A protein surface that mixes charged groups with hydrophobic patches poses a double problem. A binder must cover the nonpolar parts closely, yet replace the water it strips from the polar ones. The site considered here, on a cyclase, presented such a mixture across helices, loops and a short stretch of strand, and the binder was a nanobody of 125 residues.

Target sequence: MFTLQIEHGIKDFGMWKSAYDADPLGREASGVRAERVFRPVGEEHYVVLDLDFATQAEAEQFLGRLKAQVWSAPSVSPALAGGPKTRIVEQLIASRQSQ

Starting nanobody: QVQLVESGGGSVQAGGSLRLSCAASGQTLSTLVNGWFRQAPGKEREGVAALFYRYGSTYYADSVKGRFTVSLDNAKNTVYLQMNSLKPEDTALYYCAAMSLASLMGGGDDADEYWGQGTQVTVSA

Structure prediction before any mutation:
Amino acid sequence: MFTLQIEHGIKDFGMWKSAYDADPLGREASGVRAERVFRPVGEEHYVVLDLDFATQAEAEQFLGRLKAQVWSAPSVSPALAGGPKTRIVEQLIASRQSQ
Amino acid sequence: QVQLVESGGGSVQAGGSLRLSCAASGQTLSTLVNGWFRQAPGKEREGVAALFYRYGSTYYADSVKGRFTVSLDNAKNTVYLQMNSLKPEDTALYYCAAMSLASLMGGGDDADEYWGQGTQVTVSA
């Protein structure tokens, strides 16, 4: 399991969610298996987002499409200090349940 | 250089209607997300309505849904906010904004983000 972690400022949650729900890249078709959207406690103009994928390649490909088609590739600029922060993480430990 | 000029604010009794206009120069609004925000005294600025023209969709805050309508006249390069059934709680300074999808969704660069000066809307009981 691989998770693309995204966090960034927003102008308004409702407007952001409307753009997110329009799903311009097709999250399910791109291999997103689960998604979680969070707000830092007390920060109304910020979101934290987790997107789960089966493979690292799927996660990297989707991130590349986000940068090229949604974020206009500002990812290599100083805007990253105030723009999207991203990371792809691999799950190393799954929860242990009673056998 | 994009400039946004708002008009149509004023005073109205509760139940009345107003139409705000936001005329743009320097860039075509149909290529941007066009939004309306408001700020009442002592409150944070909140999003009211947005037009995602390229996707054919709109957003409305729950507090205005069914009463407010956002639209774009592409020929006049002007976005409108029709406000019906106005309530005293709608009293605020209203701003139009035009921004790229990237700016709205977390792009940090303000190069494609433009704001009007604000127009006052006052709704009396």
């Amino acid at each position: 399991m691989f998770t693309l972690q995204i966090e960034h400022g927003i102008k308004d949650f409702g407007m952001w969610k409307s753009a997110y729900d329009a799903d311009p890249l097709g999250r399910e078709a791109s291999g997103v298996r689960a998604e979680r959207v969070f707000r830092p406690v007390g920060e109304e103009h910020y979101v934290v987002l987790d997107l789960d994928f089966a493979t690292q390649a799927e996660a990297e490909q989707f991130l590349g499409r986000l940068k090229a088609q949604v974020w206009s590739a500002p990812s290599v600029s100083p805007a990253l200090a105030g723009g999207p922060k991203t990371r792809i993480v691999e799950q190393l430990i799954a929860s242990r349940q009673s056998q | 250089q994009v400039q946004l000029v708002e008009s149509g604010g004023g005073s109205v009794q509760a139940g009345g209607s107003l139409r705000l206009s936001c005329a743009a120069s320097g860039q075509t609004l149909s290529t941007l997300v066009n939004g309306w925000f408001r700020q009442a005294p002592g409150k944070e600025r909140e999003g009211v309505a947005a037009l995602f023209y390229r996707y054919g969709s709109t957003y409305y805050a729950d507090s205005v849904k069914g009463r407010f309508t956002v639209s774009l006249d592409n020929a006049k390069n002007t976005v409108y906010l029709q406000m019906n059934s106005l309530k005293p709680e709608d009293t605020a300074l209203y701003y139009c904004a035009a921004m790229s999808l990237a700016s709205l969704m977390g792009g940090g660069d303000d190069a494609d983000e433009y704001w009007g000066q604000g127009t006052q809307v006052t709704v009396s009981a």

All structures and outcomes came from computational assessment of the interface, and none was measured in the laboratory. Residues are numbered sequentially along each chain, not by an antibody scheme.

In the starting model, the nanobody's framework and CDR2 lay against the target's K11, D12 and the helix bearing M15, S18 and A19. CDR3 reached the same helix and the target's H8, K11, V70 and W71. Each trial mutated the best design so far and was compared with it.

## Trial 1: Y59R and A102S

The model rated this pair far less likely to bind than the starting design, which was retained. Y59 in CDR2 had covered the target's G14, M15 and S18, while A102 in CDR3 had touched target W71. Both replacements were more polar, but the variant could not be placed reliably, leaving the cause unresolved.

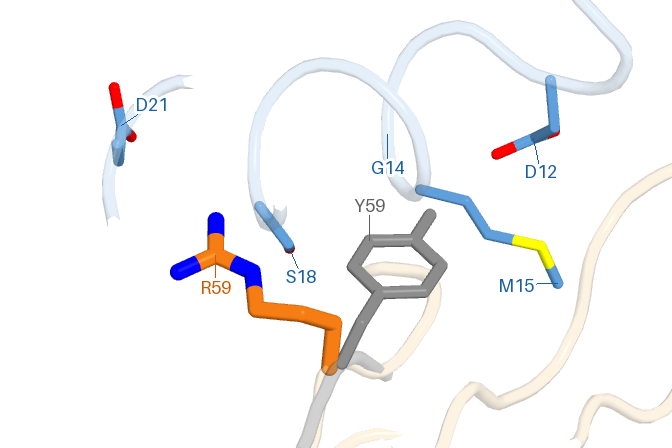
Y59R is shown near target G14, M15 and S18, with the variant laid onto the earlier pose, the old side chain gray, the new one orange and target residues blue. Dashes in these pictures mark polar contacts in a single prediction; only those that persist from model to model count as bonds in the text.

## Trial 2: L32Y, S57R and M105L

Together these mutations made binding more likely in the model, and the variant became the best design so far. In CDR2, R57 reached the target's D21 and A22, where serine had made no lasting contact; a long, positive side chain plausibly suited the acidic neighbor. In CDR3, L105 kept methionine's backbone hydrogen bonds to target H8 and W71 and its packing against A19, Y20 and V70, though not W16. Position 32 in CDR1 still had no stable contact. No single mutation could be credited.

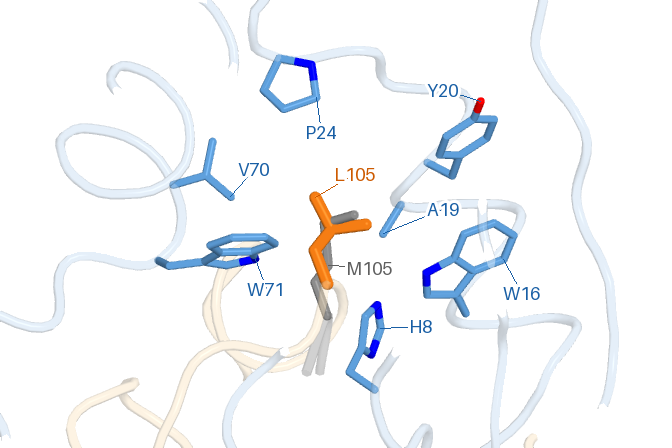
M105L is shown among target H8, W16, A19, Y20, V70 and W71.

## Trial 3: F52S and D110G

Predicted binding became far less likely, and both mutations were dropped. The CDR2 ring of F52 had rested against the target's S18 and A19, whereas serine only grazed A22 and P24. Position 110 in CDR3 lost a faint contact with target P74. The nanobody also moved, breaking the hydrogen bond from its G47 backbone to target D12.

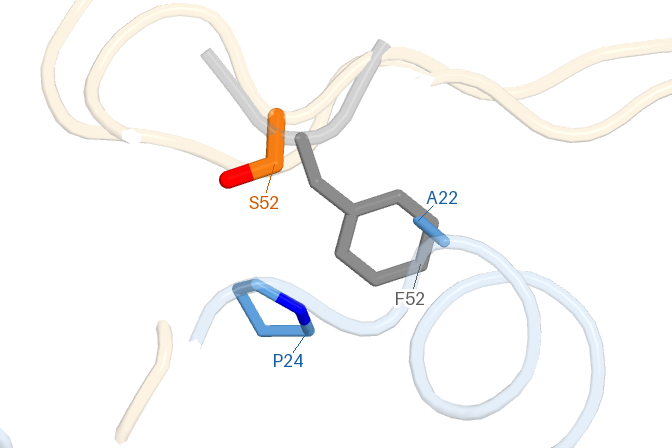
F52S is shown near target A22 and P24, with the old binder laid onto the new pose.

## Trial 4: L101M

This CDR3 mutation was judged more likely to bind and was carried forward. Methionine met the same target residues as leucine, A19 and P24, so the contacts did not explain the gain. Its flexible, unbranched chain may have fitted that nonpolar surface more comfortably.

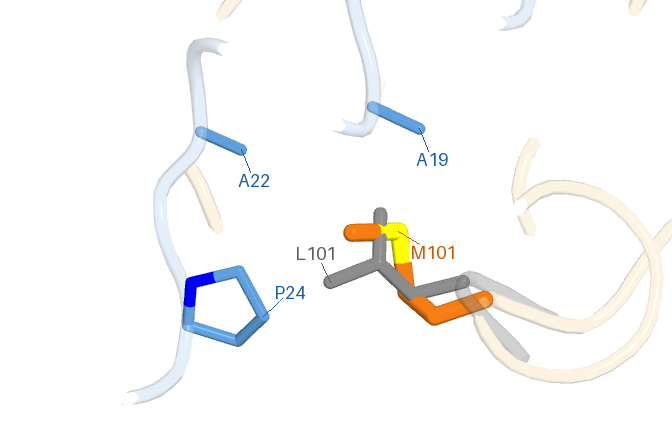
L101M is shown beside target A19, A22 and P24.

## Trial 5: F52D

On its own, F52D left the nanobody far less likely to bind by the model, and it was rejected. Aspartate merely brushed the target's S18 and A22, and the binder's Y59 lost target M15. A short carboxylate was probably a poor substitute for a broad ring over the small side chains of target S18 and A19.

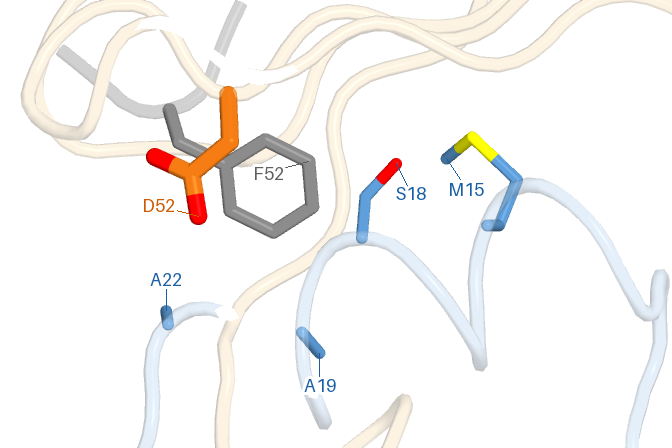
F52D is shown near target M15, S18, A19 and A22.

## Trial 6: Y55V and Y59M

The computed likelihood of binding fell with these CDR2 mutations, so neither was kept. Y55 had lain against the target's A22 and P24, but valine scarcely reached A22. M59 retained target G14 and M15 while losing S18. Removing the two rings appeared to leave the helix less well covered.

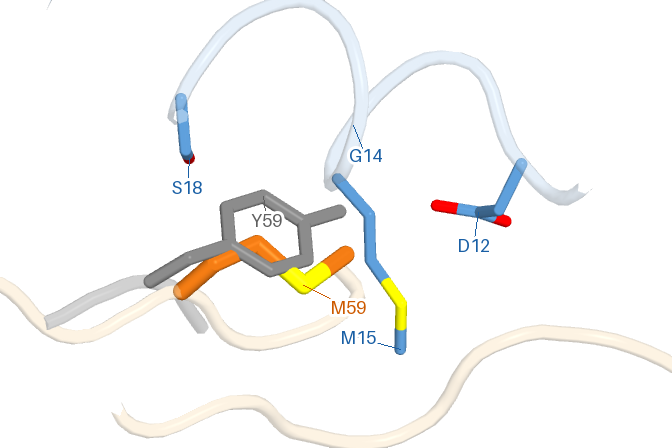
Y59M is shown beside target G14, M15 and S18.

## Trial 7: R57K, M99V and L105W

By the model, this combination was far less likely to bind, and it was discarded. R57 had contacted the target's D21 and A22, M99 in CDR3 its K11, and L105 its A19, Y20 and V70. Tryptophan may have been too bulky for leucine's place, but no dependable structure emerged to support that inference.

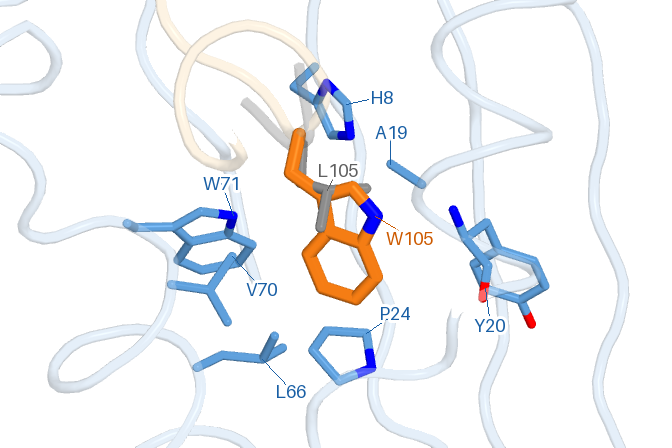
L105W is shown among target A19, Y20, V70 and W71.

## Trial 8: V33F and E113D

Binding was predicted to be less likely, and the best design so far stood. F33 in CDR1 gained a contact with target A19, while the binder's M101 lost its own, suggesting competition for space. In CDR3, D113 preserved the salt bridge to target K11 without glutamate's additional packing.

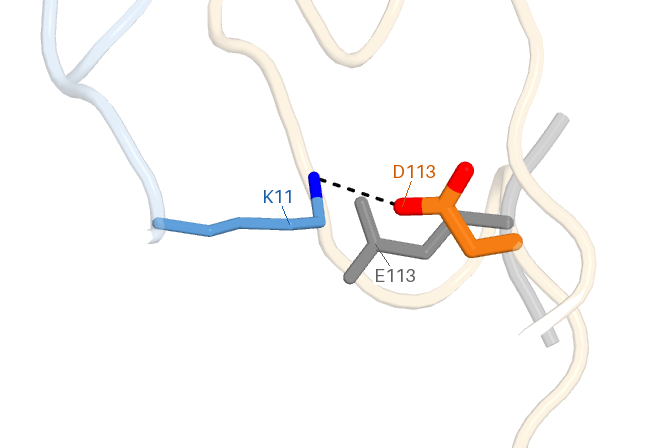
E113D is shown with target K11.

## Trial 9: D109E and E113D

These CDR3 mutations raised the modelled likelihood of binding, and both were adopted. The longer E109 reached target A81, where aspartate had had no regular partner, and the shorter D113 again paired with target K11. Since E113D appeared here too, V33F was the likelier liability in trial 8, although neither trial isolated a mutation.

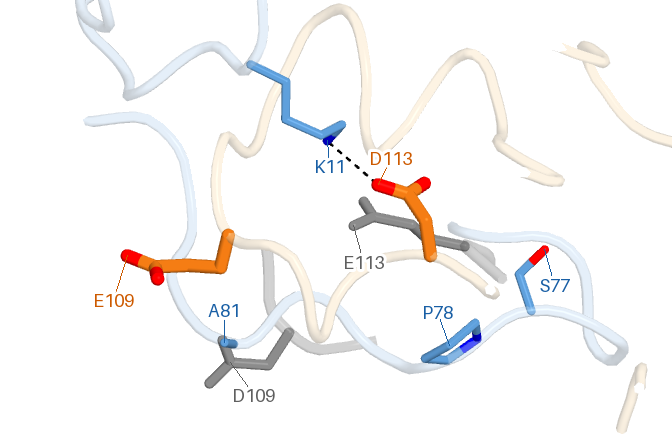
E113D and D109E are shown with target K11, S77, P78 and A81.

## Trial 10: F52D, R57K and G108N

The model found this variant far less likely to bind, and it was set aside. D52 lost the target's S18 and A19, and K57 only skimmed its D21. In CDR3, N108 lacked the backbone hydrogen bond that glycine had shared with target G9. F52D had been very costly alone, so the effects of the other two remained uncertain.

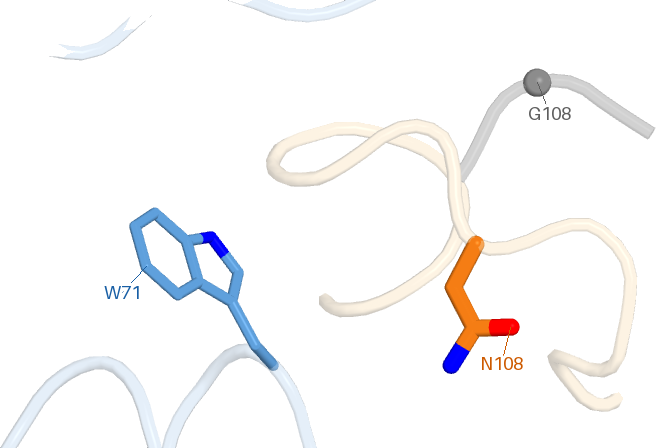
G108N is shown near target W71, with the old binder laid onto the new pose.

## Trial 11: L104I

Exchanging leucine for its isomer in CDR3 made predicted binding less likely, so leucine stayed. L104 had spanned the target's M15 and A19, but isoleucine kept only A19, and the binder's E109 lost target A81. With size and polarity unchanged, branching nearer the backbone probably spoiled the fit.

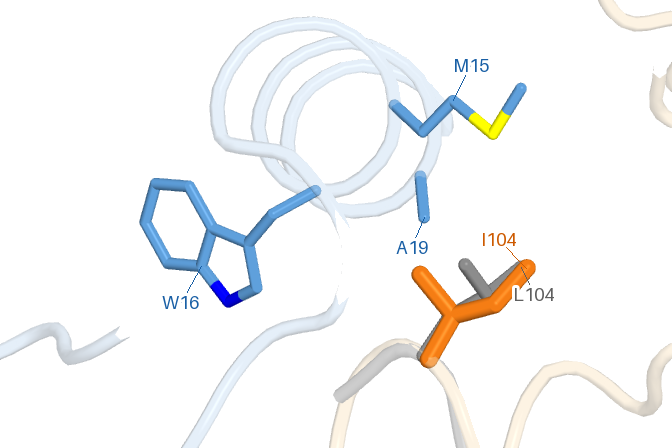
L104I is shown beside target M15, W16 and A19.

## Trial 12: G106H

With histidine at this CDR3 position, binding was far less likely by the model, and glycine was retained. G106 had sat in light contact with the target's H8, W71, L80, G82, G83 and P84. Histidine pressed against W71 and P84, while the binder's E109 lost target A81. The faint original contacts may have marked a tight passage with little room for a side chain.

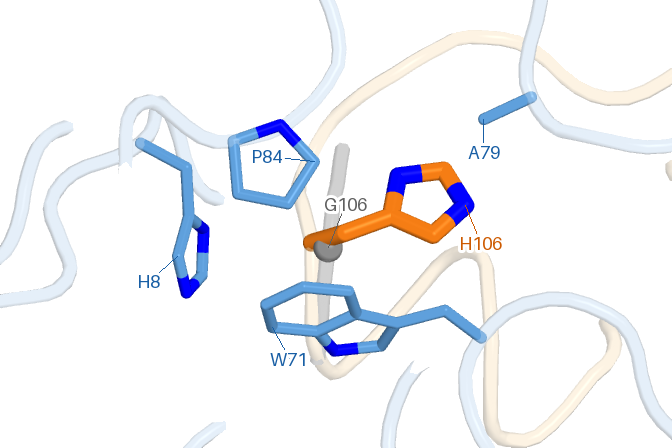
G106H is shown among target H8, W71, A79 and P84.

## Trial 13: R57V, G106L and Y114H

A large drop in the predicted likelihood of binding ruled out this set. V57 lost the target's D21 and A22. H114 in CDR3 gave up tyrosine's hydrogen bond to the target V76 backbone and its packing against S77 and P78. L106 reached target L66 and W71 and formed a backbone hydrogen bond to H8, but neighboring L105 lost its bond to W71. This was consistent with crowding at position 106, without proving it.

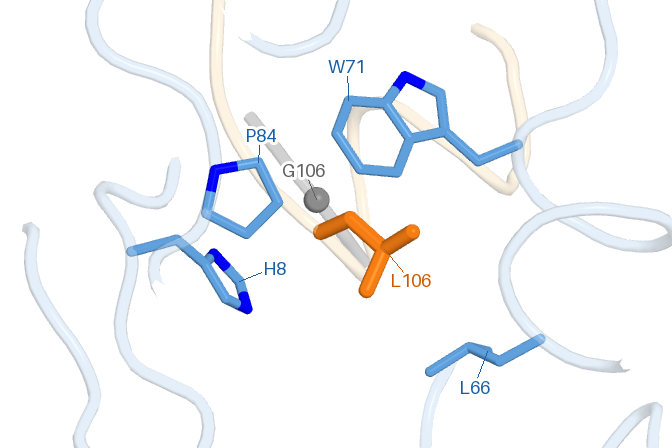
G106L is shown among target H8, L66, W71 and P84.

## Trial 14: D112I

The isoleucine variant was less likely to bind in the model and went no further. D112 in CDR3 had lain against target L80 and hydrogen-bonded to the backbone of A81. Isoleucine could not make that bond and held no lasting contact. Despite its nonpolar side chains, this target loop seemed to favor a polar partner for its backbone.

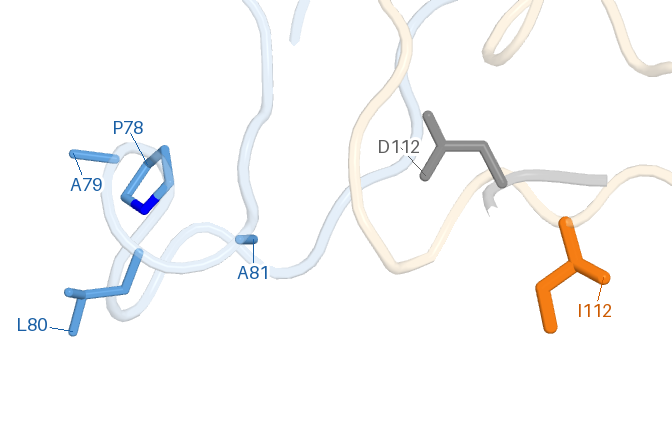
D112I is shown near target P78, A79, L80 and A81.

## Trial 15: A50W

Enlarging this CDR2 residue made the design far less likely to bind, as computed, and alanine was kept. A50 had fitted against target M15, whereas tryptophan met S18 instead. The nanobody settled differently, losing the bond from its G47 to target D12 and the contact of its Y55 with target A22. The large ring probably acted as a wedge.

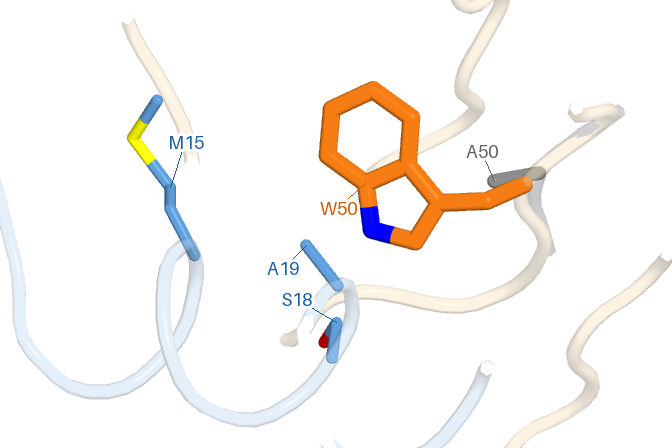
A50W is shown near target M15, S18 and A19, with the old binder laid onto the new pose.

## Trial 16: F52Y and A102W

The pair was rejected as far less likely to bind by the model. Y52 kept the target's S18 and A19 and added a hydrogen bond to the M15 backbone. W102 exchanged alanine's contact with target W71 for P24, L25 and V70. Meanwhile, the binder's L104 lost target A19, and L105 lost its bond to W71. The added bulk may have disturbed CDR3, though neither mutation was tested alone.

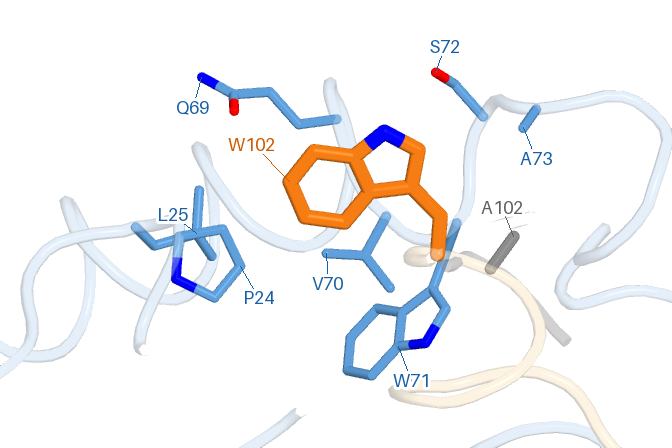
A102W is shown among target P24, L25, V70 and W71.

## Trial 17: Y59Q and M99E

Modelled binding was far less likely, and the best design so far was unchanged. Y59 had covered the target's G14, M15 and S18, and M99 had lain along K11. Glutamate might have been expected to pair with that lysine, but the model gave no trustworthy arrangement of the complex. Lost nonpolar packing was one possible reason.

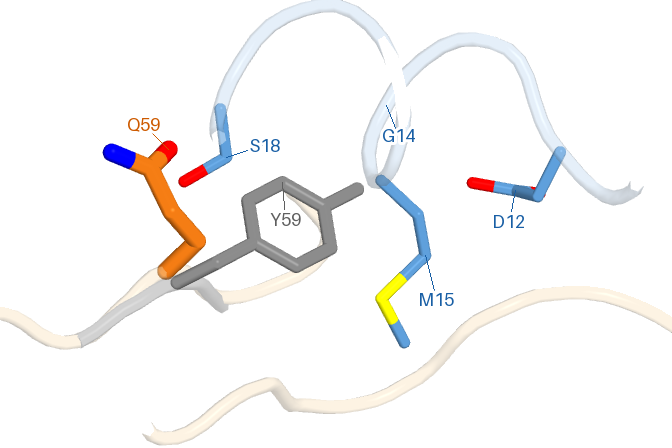
Y59Q is shown near target G14, M15 and S18, with the variant laid onto the earlier pose.

## Trial 18: L105S and D113V

This variant, too, was predicted to be far less likely to bind and was abandoned. L105 had nestled among the target's W16, A19, Y20, P24 and V70, and D113 had formed the salt bridge to K11. Serine removed hydrophobic bulk and valine removed the charge. The binding position was too uncertain to show which mattered more.

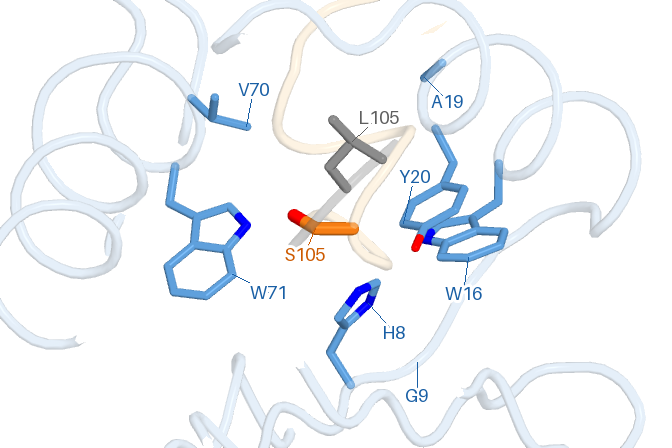
L105S is shown among target W16, A19, Y20, V70 and W71.

## Trial 19: Y32N, G107S and E109P

The model made this combination less likely to bind, and it was not adopted. In the best design so far, Y32 had come to rest against target V76 and hydrogen-bond to its backbone; asparagine did neither. P109 traded target A81 for glancing contacts with I10 and K11, and S107 in CDR3, like glycine, touched the target only lightly. Loosening from the target's V76 and A81 may have explained the decline.

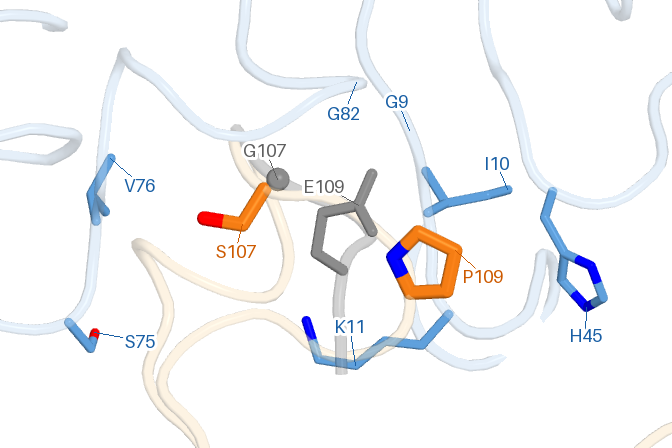
G107S and E109P are shown near target G9, I10, K11 and G82.

## What the predictions favor

The best design overall was that of trial 9, carrying L32Y, S57R, L101M, M105L, D109E and E113D. The model placed it confidently and rated it far more likely to bind than the starting nanobody.

Final sequence: QVQLVESGGGSVQAGGSLRLSCAASGQTLSTYVNGWFRQAPGKEREGVAALFYRYGRTYYADSVKGRFTVSLDNAKNTVYLQMNSLKPEDTALYYCAAMSMASLLGGGEDADDYWGQGTQVTVSA

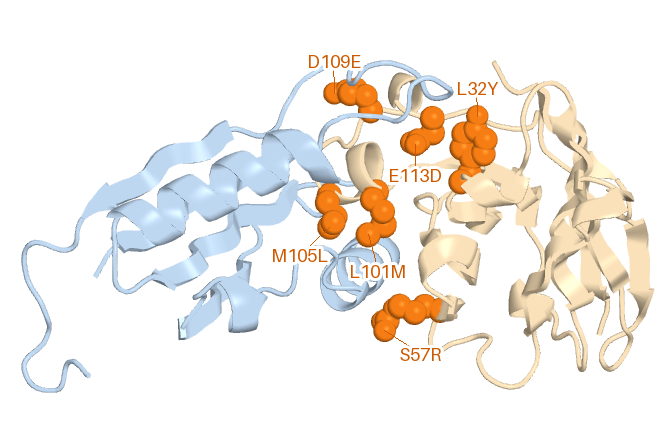
The final complex is shown with the target pale blue, the binder pale orange and the side chains that differ from the start as orange spheres.

Along the target surface from G14 to P24, the predictions favored close, largely nonpolar cover. The binder supplied rings at F52, Y55 and Y59, flexible M101, and L104 and L105, the last reaching to target V70. Single mutations supported phenylalanine over aspartate at 52, methionine over leucine at 101, and leucine over isoleucine at 104. The evidence for 55, 59 and 105 came only from combinations.

Around that center, the preferred design paired D113 with target K11, which was also flanked by F37, M99 and W115, and placed R57 beside target D21. The binder's backbone bonded to target D12 through G47, to H8 and W71 through L105, and to G9 through G108. On the target loop from V76 to A81, Y32, Y114 and D112 offered hydrogen bonds to the backbone, with E109 alongside.

The predictions argued against bulk at the binder's A50 and G106, and less directly at A102, even where it created new contacts. They also disfavored replacing the rings with smaller or polar groups, or polar D112 with a hydrocarbon. The modelled target was best served by broad side chains over its helix, small ones where the chains came close, and polar partners for its charges and exposed backbone.